Single changes to a nanobody against a DUF5062 domain-containing protein

Target, a DUF5062 domain-containing protein: MSKSSKLHNEDKLVKKALEIAGKMAKMQGFDLPQSPQPVKVKAIYLFLVDAKQITPLPESKLDGANIKHRLALWIHNALPDNDPLK

Starting nanobody: DVQLQASGGGSVQAGGSLRLSCVASQNLSIFYSLGWYRQVPGSQRERVALILGEVTLYAGSVEGRFTISRDNAKNSIYLQMNNLKPEDSAVYYCRALYYGDYWGQGTQVTVSS

The site combined helical target residues, including Ala43, Leu46, Phe47 and Asp50, with loops on either side. The nanobody's CDR2 covered a hydrophobic patch around target Phe30 and Phe47, while its Ser33, Tyr37, Arg47 and Arg95 made polar contacts with target Asp50. Numbering is sequential along each chain and follows no antibody scheme. All structures and binding effects were computed rather than measured, and may be mistaken.

The CDR3 mutant R95E was predicted to bind worse than the starting design. Arg95 had formed a salt bridge with target Asp50 and a hydrogen bond to its backbone, despite lying near the positive target Lys52. The mutant had no reliable pose, probably because glutamate set one negative charge against another at Asp50.

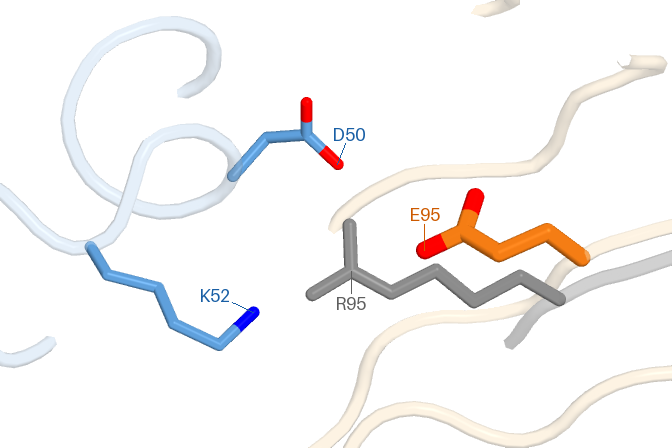
R95E beside target Asp50 and Lys52, with the old side chain gray, the new one orange and target residues blue. Dashes in these pictures mark polar contacts in a single prediction; the text follows the consensus of the predictions, so the two can differ.

With Y99W, also in CDR3, predicted binding was weaker. Tyr99 had made no consistent contact with the target, so no lost interaction explained why the mutant could not be placed with confidence. The larger indole ring may have been hard to accommodate.

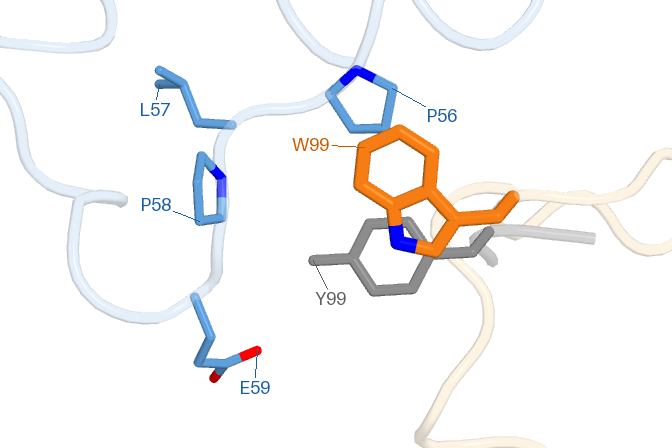
Y99W with target Pro56, Leu57, Pro58 and Glu59.

The CDR2 change V55M made the nanobody less likely to bind, by the model. Val55 had rested against target Pro33 and Ala43. Methionine kept the position hydrophobic but gave no dependable pose, for reasons the contacts left unclear.

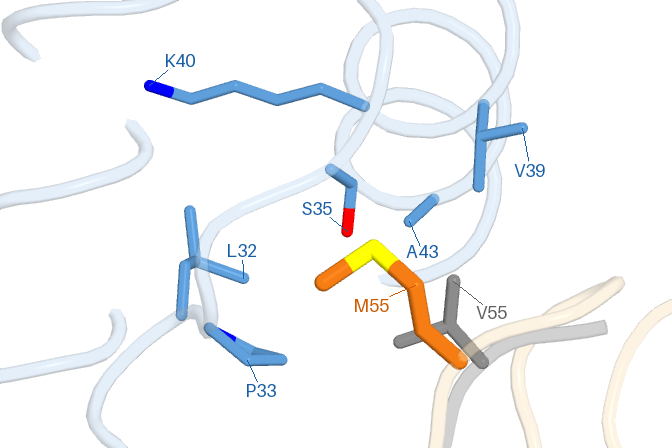
V55M with nearby target residues, including Pro33, Val39, Lys40 and Ala43.

A59T, in CDR2, left predicted binding about the same. Ala59 had grazed target Gly29 and Phe30, and threonine did little more, also brushing Gln28. Nanobody Leu50 lost its contact with target Phe47. The starting design remained the current lead.

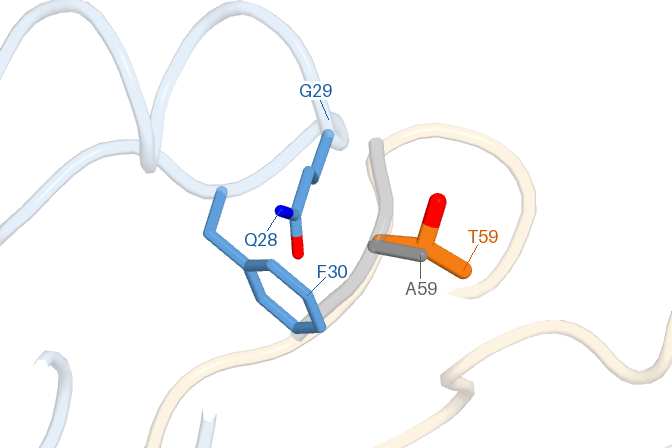
A59T with target Gln28, Gly29 and Phe30.

The modelled interaction got stronger with V55E. Glutamate gave up valine's contact with target Pro33, but lay along Val39, Lys40 and Ala43 and formed a salt bridge with Lys40. Nanobody Ala59 also settled against target Phe30. Charge pairing probably supplied what the similarly long methionine could not, and this mutant became the current lead.

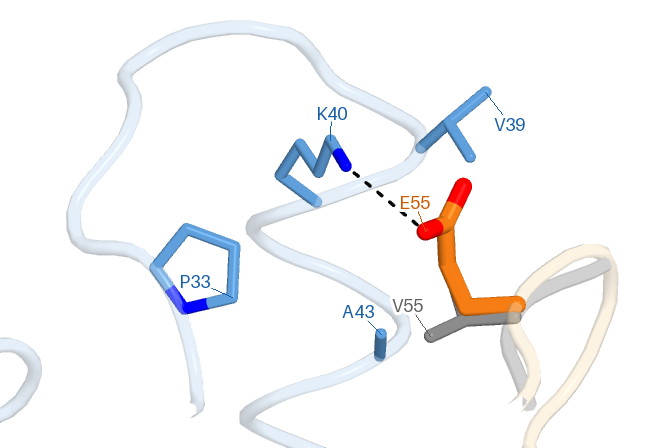
V55E with target Pro33, Val39, Lys40 and Ala43.

L57Y, in CDR2, was predicted to bind far worse than the current lead. Nanobody Leu57 had nestled against target Phe30 and Leu32, and no convincing pose emerged with tyrosine. A rigid ring with a polar tip may have fitted this hydrophobic spot poorly.

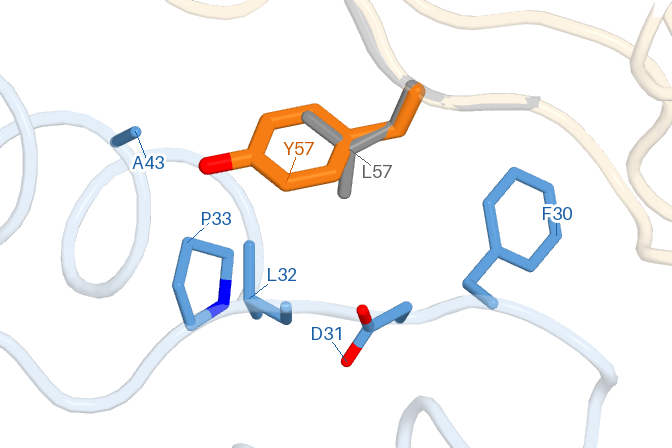
L57Y, overlaid on the earlier design's pose, with target Phe30, Asp31, Leu32, Pro33 and Ala43.

The R95K mutant was more likely to bind, by the model. Lysine kept the salt bridge with target Asp50 but lost arginine's packing and backbone hydrogen bond there, and nanobody Asp101 stopped packing against target Lys52. These losses did not explain the gain, although the contrast with glutamate suggested that positive charge mattered at this position. R95K joined V55E in the current lead.

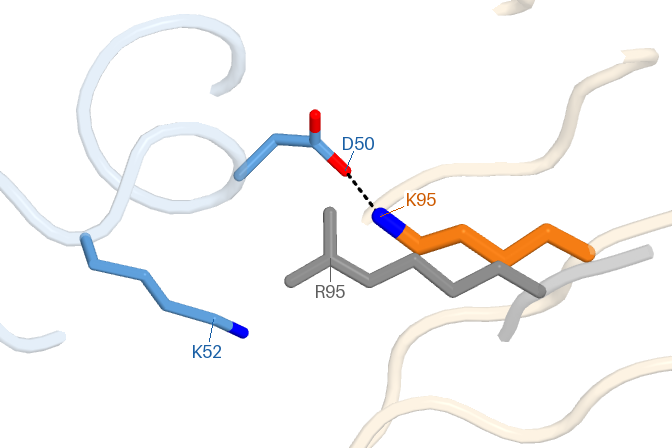
R95K with target Asp50 and Lys52.

Predicted binding was much weaker with L57K. The change put a charged side chain where leucine had met target Phe30 and Leu32, and the mutant had no reliable pose. Like the tyrosine result, this suggested a preference for a compact, nonpolar residue.

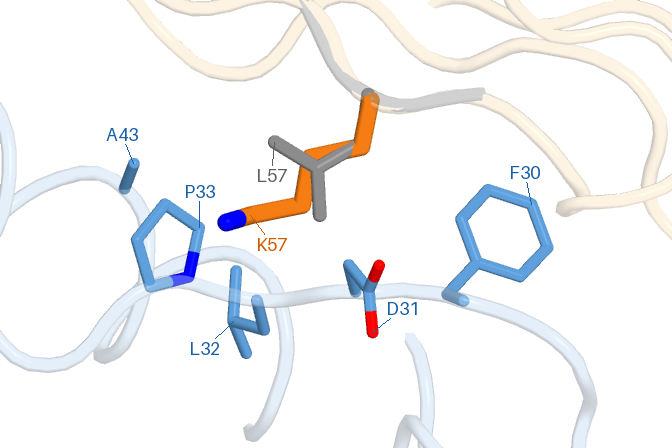
L57K, overlaid on the earlier design's pose, with target Phe30, Asp31, Leu32, Pro33 and Ala43.

G53M, in CDR2, weakened the modelled interaction greatly. Gly53 had only skimmed target Leu46, and the mutant could not be placed with confidence. There may have been no room for a long side chain, or the loop may have needed a backbone shape that glycine adopts easily.

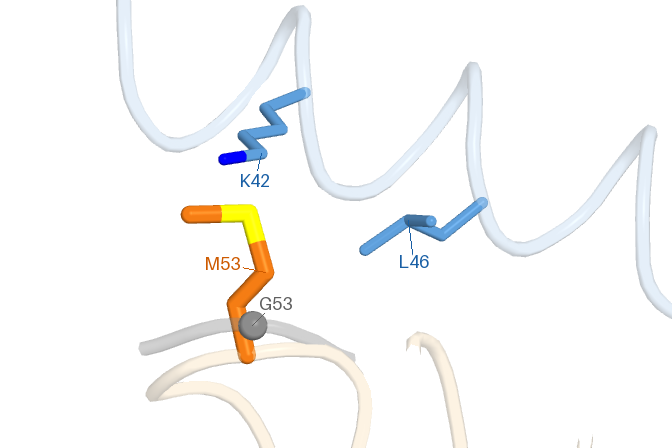
G53M with target Lys42 and Leu46.

The neighboring change L52M was predicted to bind far worse. Nanobody Leu52 had sat against Ala43, Leu46 and Phe47 on one face of a target helix. Methionine is also hydrophobic and similar in volume, yet gave no dependable pose, so leucine's branched shape probably mattered.

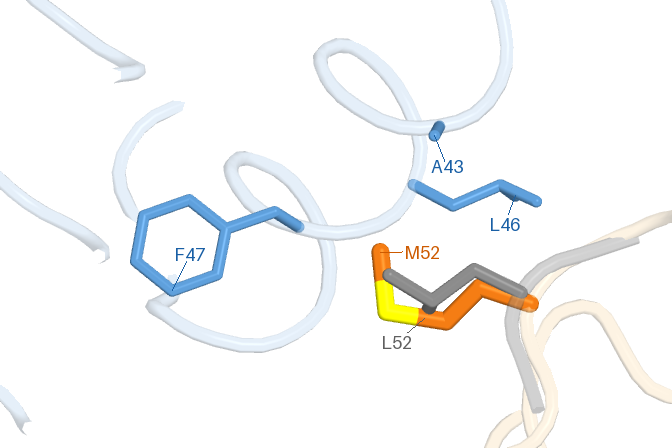
L52M with target Ala43, Leu46 and Phe47.

With Y98R, in CDR3, predicted binding was much stronger. Tyr98 had made no lasting target contact, whereas the long, positive arginine formed a salt bridge with target Glu59. Nearby contacts shifted too. Nanobody Tyr32 moved from target Pro56 to Leu62, nanobody Arg47 met target Ala51, and nanobody Tyr99 met target Pro58, while nanobody Ser33 lost its hydrogen bond to target Asp50. The new charge pair probably helped anchor CDR3 to this target loop. The current lead now carried V55E, R95K and Y98R.

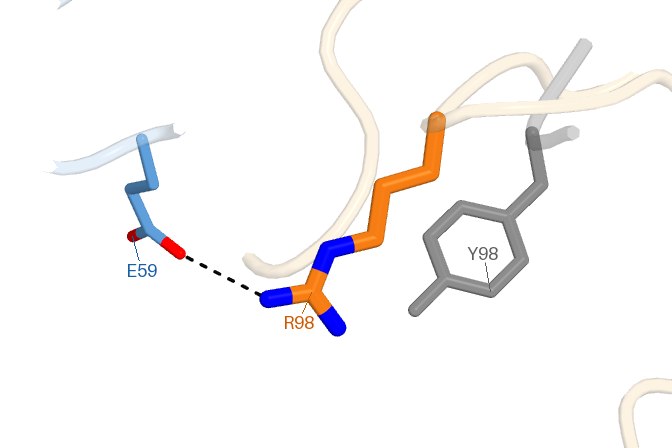
Y98R with target Glu59.

The CDR3 mutant L97G was about as likely to bind as the current lead, by the model. Leucine's packing against target Val49 disappeared, and nanobody Lys95 no longer lay near the like charge of target Lys52. The Val49 contact therefore appeared dispensable, but the change was not kept.

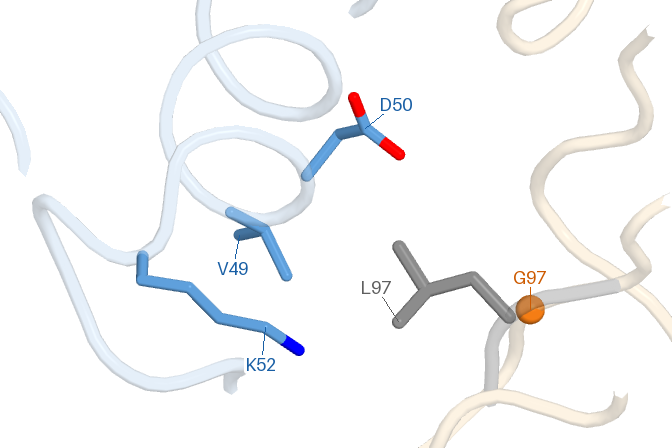
L97G with target Val49, Asp50 and Lys52.

L97V was predicted to bind worse. Valine only brushed target Val49 and Asp50, and nanobody Tyr32 left target Leu46 and Leu62 for Pro56. Nanobody Lys95 again moved clear of target Lys52. Since glycine was tolerated, reduced packing at position 97 was an unlikely cause. Valine's branching next to the backbone may instead have disturbed the loops.

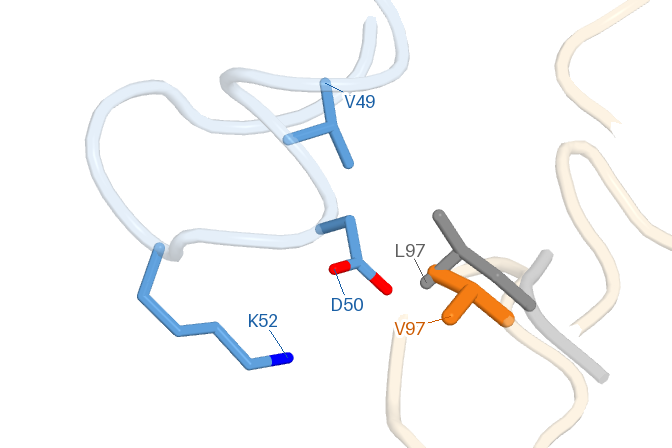
L97V with target Val49, Asp50 and Lys52.

The modelled interaction got much weaker with R98H. Histidine, shorter and mostly uncharged, lost the salt bridge with target Glu59 and found no stable contact in its place. Nanobody Tyr32 slipped from target Leu46 and Leu62 back to Pro56, nanobody Arg47 left target Ala51, and nanobody Ser33 regained its hydrogen bond to target Asp50. This near reversal of the Y98R effects supported the inference that arginine held the newer arrangement.

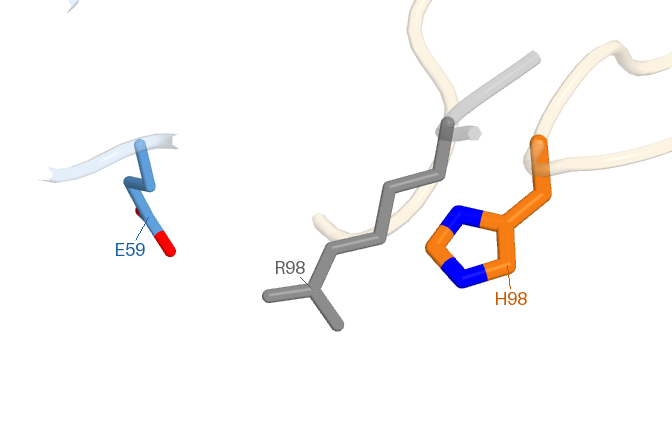
R98H with target Glu59.

Predicted binding was essentially unchanged by Y99L. In the current lead, Tyr99 lay against target Pro56 and Pro58 and hydrogen-bonded to the backbone of Glu59. Leucine retained only the Pro56 contact, so the others seemed to add little. The change was not carried forward.

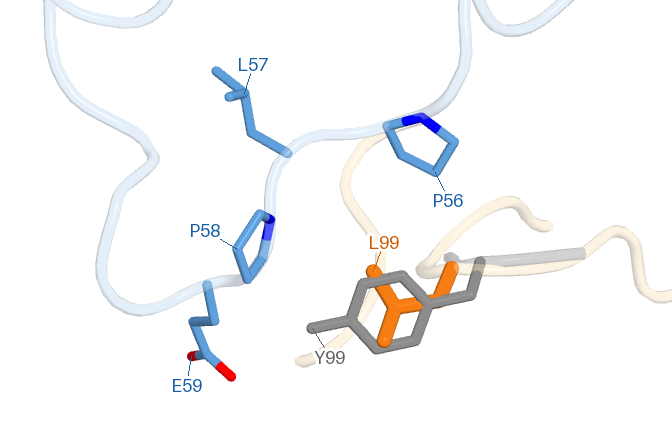
Y99L with target Pro56, Leu57, Pro58 and Glu59.

The L52S mutant was far less likely to bind, by the model. Small, polar serine replaced the leucine that had covered target Ala43, Leu46 and Phe47, and no convincing pose was found. Taken with methionine, this suggested that the position needed both hydrophobic bulk and a matching shape.

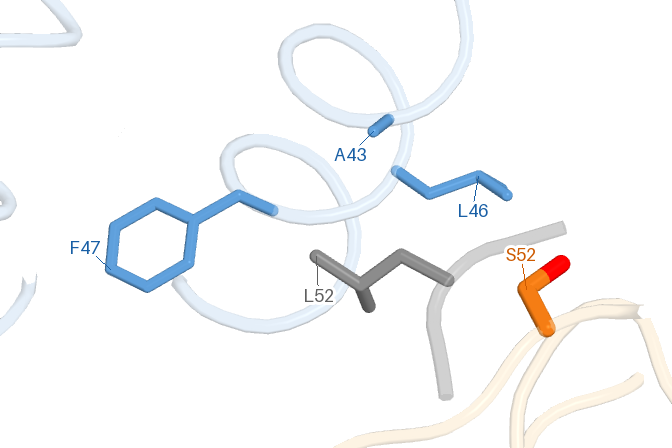
L52S, overlaid on the earlier design's pose, with target Ala43, Leu46 and Phe47.

The best design overall carried V55E, R95K and Y98R. It was predicted to bind far better than the starting nanobody, and its interface was modelled with confidence.

Final nanobody: DVQLQASGGGSVQAGGSLRLSCVASQNLSIFYSLGWYRQVPGSQRERVALILGEETLYAGSVEGRFTISRDNAKNSIYLQMNNLKPEDSAVYYCKALRYGDYWGQGTQVTVSS

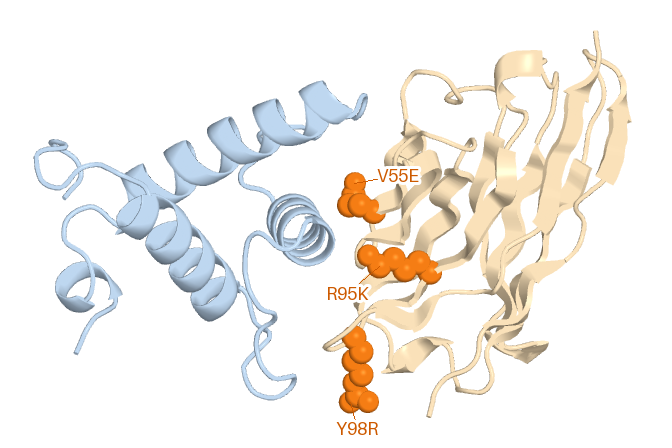
The final complex, with the target pale blue, the nanobody pale orange and the side chains that differ from the start as orange spheres.

For this target, the predictions favored a closely fitted hydrophobic center flanked by complementary charges. At the center, they favored leucine at nanobody position 52, against target Ala43, Leu46 and Phe47, and at position 57, against target Phe30 and Leu32, with glycine kept at position 53. Around it, they favored nanobody Glu55 opposite target Lys40, nanobody Lys95 opposite target Asp50 and, with the largest gain, nanobody Arg98 opposite target Glu59. Framework Tyr37 and Arg47 also bonded to target Asp50, but were never varied.

Nanobody positions 59, 97 and 99 were more forgiving, accepting threonine, glycine and leucine respectively with no predicted gain. The predictions argued against replacing either central leucine, against methionine at nanobody position 53 or 55, and against glutamate at 95, valine at 97, histidine at 98 or tryptophan at 99.